# Mutating a nanobody against a Collimonas acyl carrier protein

Target, the acyl carrier protein: MSAADTTTIRIRERVLSILADELAHPGEPLDVYVPISALGADSLDAIELTMEVESELKISFSDDEWFAADMTAMQIVERVVAKVNAV

Starting nanobody binder: QVQLVESGGGLVQAGGSLRLSCAASGFTIINYDSAWYRQAPGKEREWVAAILNRGGVTRYADSVKGRFTISRDNAKNTVYLQMNSLKPEDTAVYYCNVRSRRLREGGVDYWGQGTQVTVSA

Backbone model:
Amino acid sequence: MSAADTTTIRIRERVLSILADELAHPGEPLDVYVPISALGADSLDAIELTMEVESELKISFSDDEWFAADMTAMQIVERVVAKVNAV
Amino acid sequence: QVQLVESGGGLVQAGGSLRLSCAASGFTIINYDSAWYRQAPGKEREWVAAILNRGGVTRYADSVKGRFTISRDNAKNTVYLQMNSLKPEDTAVYYCNVRSRRLREGGVDYWGQGTQVTVSA
């Protein structure tokens, strides 16, 4: 297992934790396969989540990389991992 | 007591401009994220623009980018939406929304009553 694989796993865990804190009901697992809009999020929620991820991971997304309410948690994780790996 | 009051809507011809206001009372608007939404008859409410408490970052829906500008005046505790180059498809009731958290216990999600914007061809 490489250091890059370990870093990716930790990023995934961190992002999923942020999403669960905002979107999941207490005591229920986050459904990572439905759009966050199906979990009650709208576009403003997606914008706020983008900024929280930026702050937590100390990264910056360009305008076309911001999260949208039609994205799943899996798609959000993939975008964040891609961003960190592009540094 | 928390209150959001929208104003500035009306009837305007295509290509015209309007400025909407959302005056807040009972709380300090800068401490929250503010947004404008709109709802046309028979359609779901859609997000239009946001101004975030952190850094005053602004974001826009693609359909209004370049034409609408969200801003706020902290001294007047008011959020604005400047709408230029209006099109008939901008016809809707416009709602001001202020929130801190959507799905967390103890969050706030305040809405105004709405103001009608009608854009004639």

The site is largely helical, mixing acidic target residues (E22, D42, D45, E48) with hydrophobic ones (L44, I47, M51, W66). Numbering runs sequentially along each chain.

All structures and binding effects here are predicted, not measured. Each mutant is built from and compared with the template, the best design so far.

## L52K, R59Y

Q: With L to K at position 52 and R to Y at 59, does the binder hold on as well as before?

A: No, it is predicted to hold on far less well. In CDR2, L52 lies against target I47 and M51, while R59 forms a salt bridge with target D63. The mutant cannot be placed reliably, so its contacts are unknown.

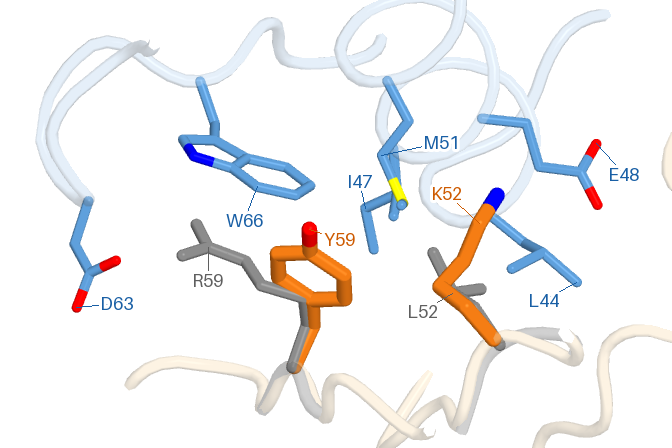
Mutations at 52 and 59 (old gray, new orange), overlaid on the template's pose near target I47, M51 and D63 (blue). Only one of the repeated predictions is pictured each time, with dashes for its possible hydrogen bonds; the description keeps to bonds found in a majority of the models.

## V57H, R102N

Q: Do V to H at position 57 and R to N at 102 strengthen binding?

A: No, predicted binding weakens. H57 in CDR2 keeps valine's contact with target M51. In CDR3, N102 trades arginine's glancing contacts for a hydrogen bond to the target's D21 backbone. These contacts do not explain the decline.

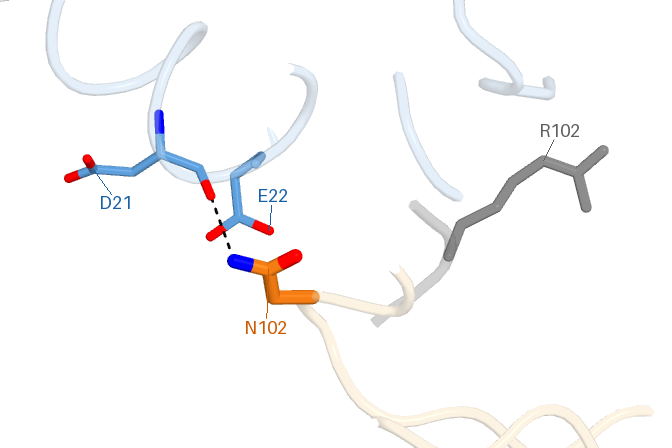
R to N at position 102 near target D21 and E22, with the template overlaid on the new pose.

## N53K, R54S, V57H

Q: Do N to K at position 53, R to S at 54 and V to H at 57 leave binding unchanged?

A: No, modelled binding drops sharply. Binder positions 54 and 57 both lose target M51, including R54's hydrogen bond to its backbone; 53 makes no lasting contact either way. A loosened CDR2 may be responsible.

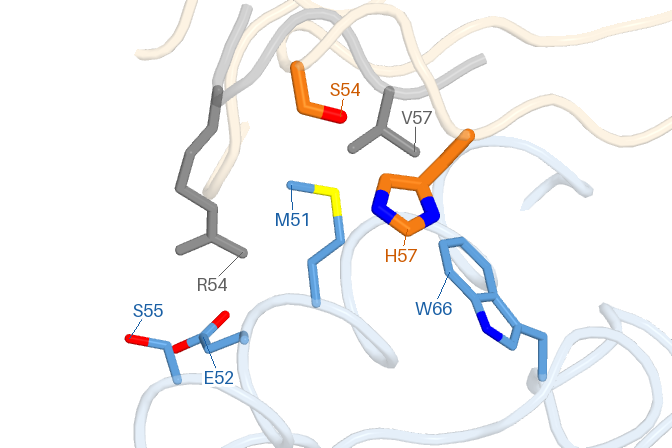
Mutations at 54 and 57 near target M51, E52 and S55.

## V57I, R99I

Q: Is V to I at position 57 with R to I at 99 an upgrade?

A: No, it is a large predicted downgrade, with no dependable pose. V57 rests on target M51, and R99 in CDR3 pairs with target D42 and D45. Isoleucine cannot form those salt bridges, plausibly the greater cost.

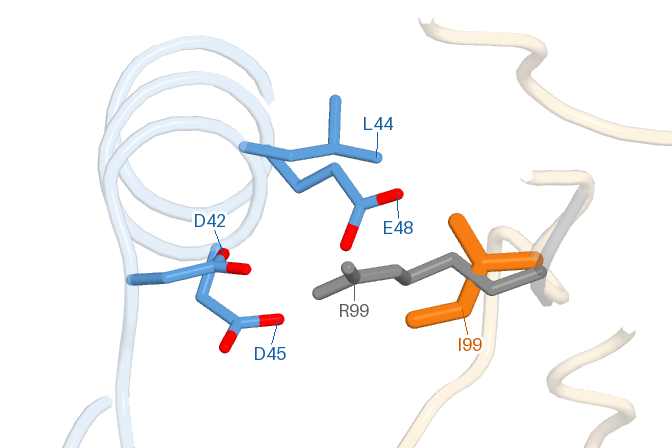
R to I at position 99, overlaid on the template's pose near target D42 and D45.

## R54H, N97G

Q: Does the binder hold on as well with R to H at position 54 and N to G at 97?

A: No, its computed hold is much weaker and its placement uncertain. Histidine may be too short to reach the target's M51 backbone as R54 does. N97 only grazes target L44, but glycine could loosen the base of CDR3.

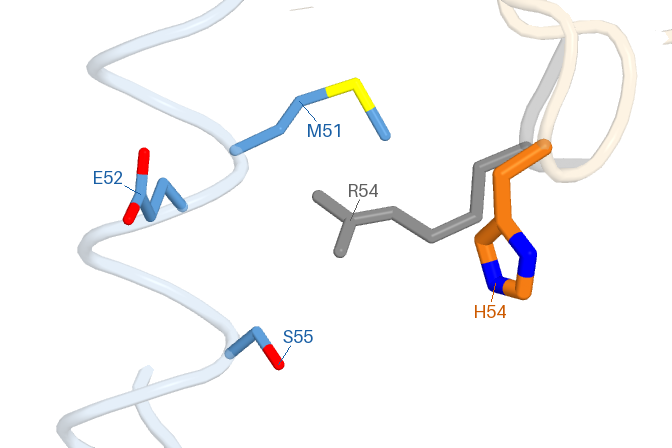
R to H at position 54, overlaid on the template's pose near target M51.

## L52S, R54A, R59Q

Q: Do L to S at position 52, R to A at 54 and R to Q at 59 strengthen binding?

A: No, predicted binding is far weaker, and no clear pose emerges. The original side chains cover target I47, M51 and W66. Smaller replacements probably bury less, and they remove positive charge facing an acidic target.

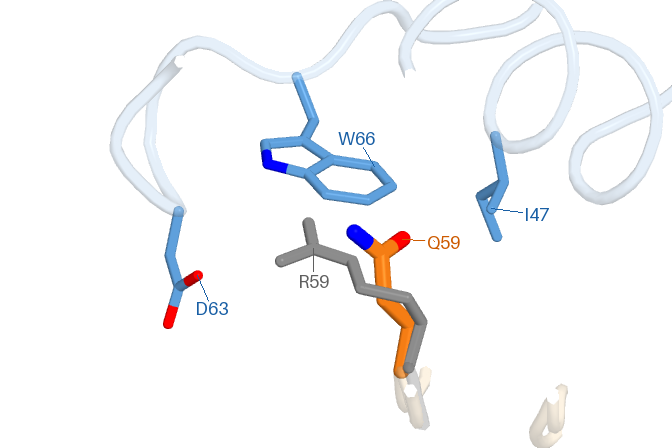
R to Q at position 59, overlaid on the template's pose near target I47, D63 and W66.

## D33N, V57H, E105V

Q: Do D to N at position 33, V to H at 57 and E to V at 105 leave binding unchanged?

A: No, predicted binding goes up, and this becomes the template. In CDR1, D33 sits near the like charge of target E48; neutral N33 hydrogen-bonds to it instead. H57 keeps target M51 and adds a hydrogen bond to E54. V105 reaches target P26, where glutamate has no stable contact. Reduced repulsion probably helps, though no mutation is tested alone.

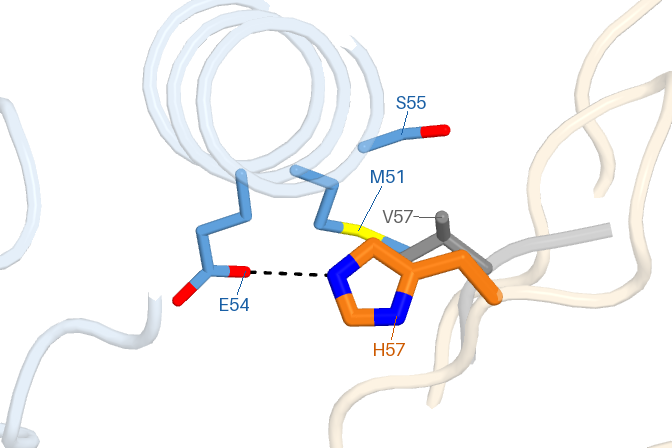
V to H at position 57 near target M51 and E54, with the previous template overlaid on the new pose.

## R59K, R102N

Q: Is R to K at position 59 with R to N at 102 an upgrade?

A: Yes, it is a predicted upgrade and the new template. K59 keeps arginine's current partners, target M51, W66 and E54, and adds packing against I47 and T50. R102 hydrogen-bonds to target E22, whereas N102 bonds to the backbone of D21, E22 and A24. Both replacements may simply fit more closely.

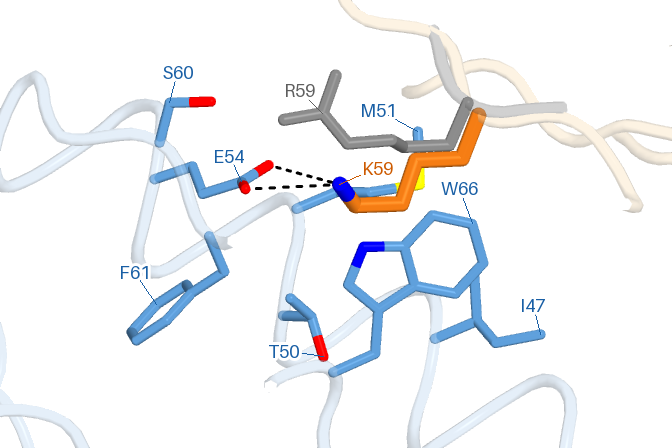
R to K at position 59 among target I47, T50, M51, E54 and W66.

## I30S, N31T, I51M

Q: With I to S at position 30, N to T at 31 and I to M at 51, does the binder still hold on as well?

A: Yes, about as well in the prediction; the template stays. CDR1 positions 30 and 31 make no lasting contact before or after, and binder position 51 loses only a faint touch on target M51.

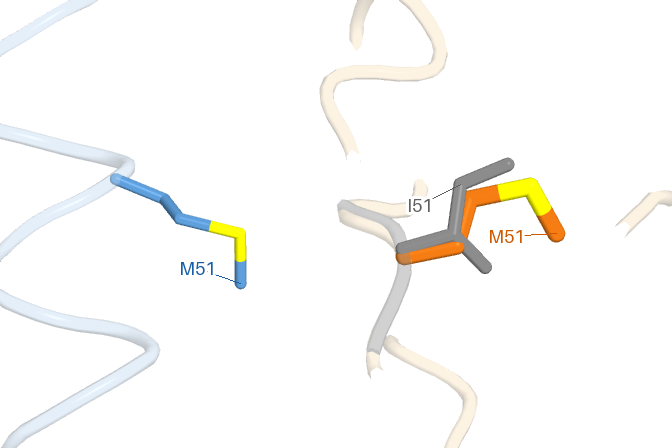
I to M at binder position 51 near target M51.

## I51M, N53K, S100N

Q: Do I to M at position 51, N to K at 53 and S to N at 100 strengthen binding?

A: No, computed binding stays about the same, and the template remains. Old or new, these residues at most brush the target. Binder R101 gains a salt bridge to target D45 without evident benefit.

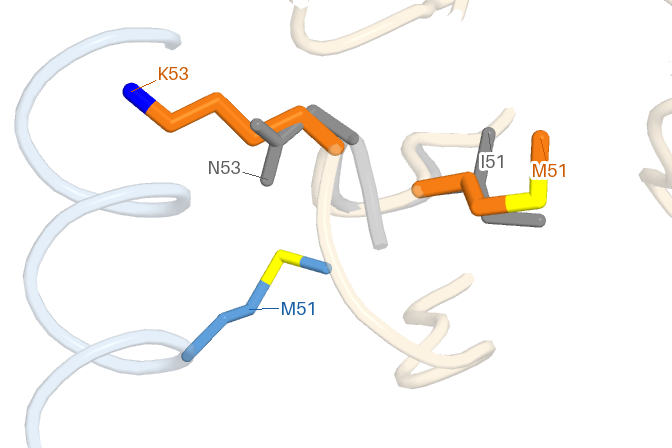
Binder mutations at 51 and 53 near target M51.

## I51T, K59I, R99S

Q: Do I to T at position 51, K to I at 59 and R to S at 99 leave binding unchanged?

A: No, predicted binding falls steeply, leaving no trustworthy pose. Binder I51 is peripheral, but K59 pairs with target E54, and R99 with target D42 and D45. Removing both charges likely costs important anchors.

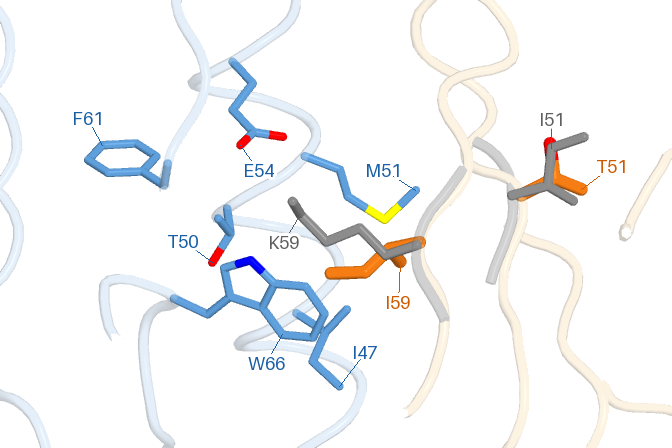
Mutations at 51 and 59, overlaid on the template's pose near target M51, E54 and W66.

## N33Y, H57R, R99I

Q: Is N to Y at position 33 with H to R at 57 and R to I at 99 an upgrade?

A: No, it is a severe modelled downgrade, with unresolved contacts. R99's charge disappears again, and larger residues may disrupt the hydrogen bonds from N33 and H57 to target E48 and E54.

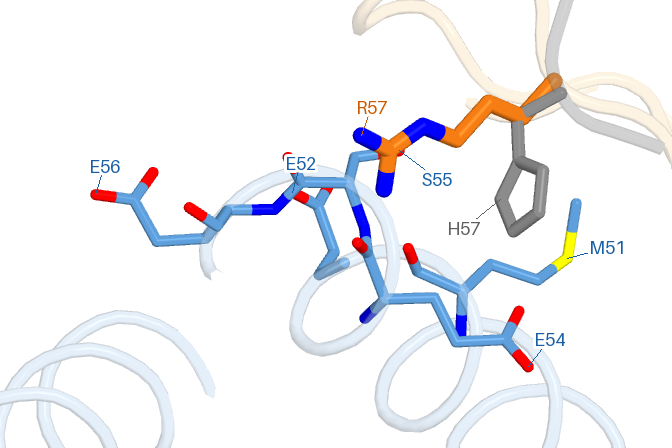
H to R at position 57, overlaid on the template's pose near target M51 and E54.

## I30S, I51M, D109E

Q: Does the binder hold on as well with I to S at position 30, I to M at 51 and D to E at 109?

A: Yes, it is predicted to hold on even better, and becomes the template. Position 51 still only skims target M51, while 30 and 109 (CDR3) stay unengaged, so direct contacts offer no explanation. The effect may be indirect: binder L52 gains target E48, and binder R104 shifts its hydrogen bond from the target's L23 backbone to G40.

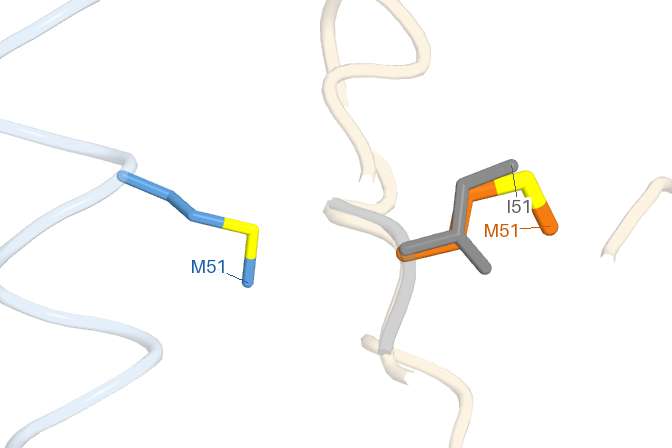
I to M at binder position 51 beside target M51.

## L52G, T58S, V105T

Q: Do L to G at position 52, T to S at 58 and V to T at 105 strengthen binding?

A: No, expected binding weakens greatly. Glycine gives up L52's packing against target E48, M51 and E52, and T105 only grazes the target stretch around A24 that valine presses against. Position 58 remains marginal. Lost packing probably contributes, as may the loss of binder R104's salt bridges to target D42 and D45.

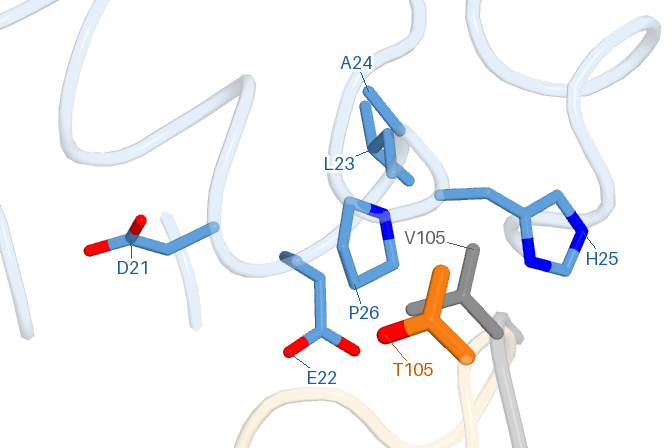
V to T at position 105 near target L23, A24, H25 and P26.

## N33L, K59R

Q: Do N to L at position 33 and K to R at 59 leave binding unchanged?

A: No, computed binding goes far down. L33 touches target L44 and E48 but cannot supply asparagine's hydrogen bond, perhaps leaving that acid poorly satisfied. R59 keeps the salt bridge to target E54 and reaches the F61 backbone, but loses T50.

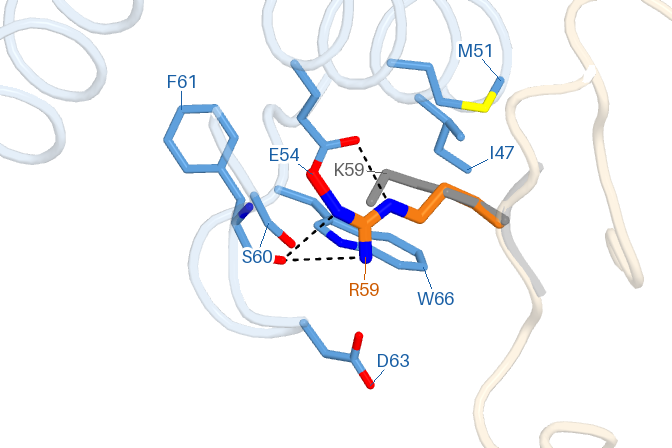
K to R at position 59 near target I47, E54 and F61.

## K59R, V105E

Q: Is K to R at position 59 with V to E at 105 an upgrade?

A: No, it is a predicted downgrade. R59 gains hydrogen bonds to target S60 and F61 but leaves I47 and T50. E105 hydrogen-bonds to target H25 but leaves L23 and A24. The new bonds apparently do not repay the lost packing and added negative charge.

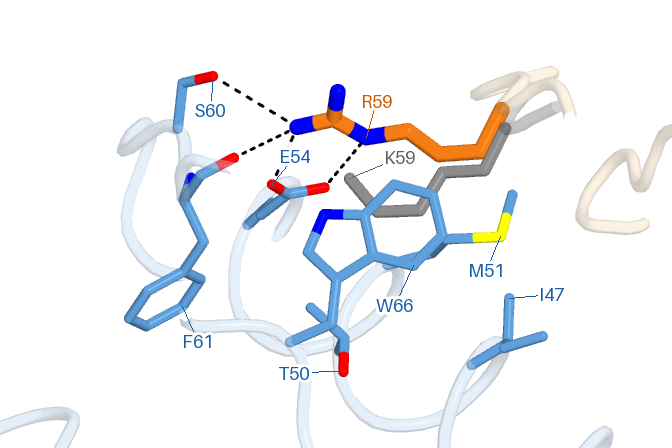
K to R at position 59 near target T50, E54, S60 and F61.

## What this target wants from a binder

The best design carries S30, N33, M51, H57, K59, N102, V105 and E109, and is predicted to bind far better than the start.

Its sequence: QVQLVESGGGLVQAGGSLRLSCAASGFTISNYNSAWYRQAPGKEREWVAAMLNRGGHTKYADSVKGRFTISRDNAKNTVYLQMNSLKPEDTAVYYCNVRSRNLRVGGVEYWGQGTQVTVSA

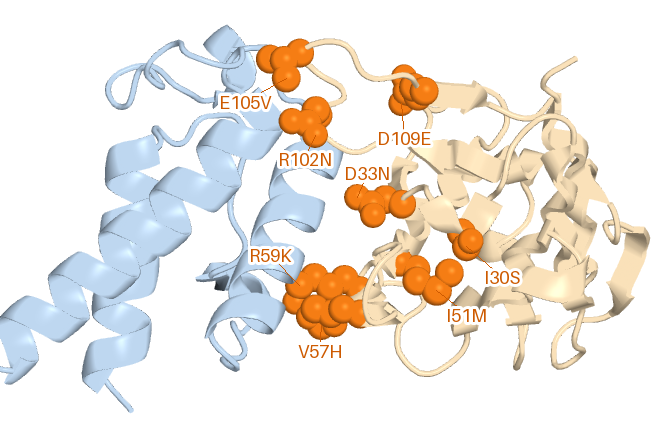
The final complex, with the target pale blue, the binder pale orange and mutated side chains as orange spheres.

The predictions favor positive charges facing the target's acids: binder R99 and R104 against D42 and D45, and binder K59 against E54, its hydrocarbon stem covering nonpolar surface. They favor hydrogen-bonding side chains at binder positions 33 and 102, and hydrophobic packing from Y37, W47, L52 and V105. H57 and N102 also occur in poorer mutants, so context matters.

Because the mutations come in groups, individual roles remain inferences. The predictions argue against removing the positive charge at binder positions 54, 59 or 99, replacing L52 with something small or charged, and putting acids at 33 or 105.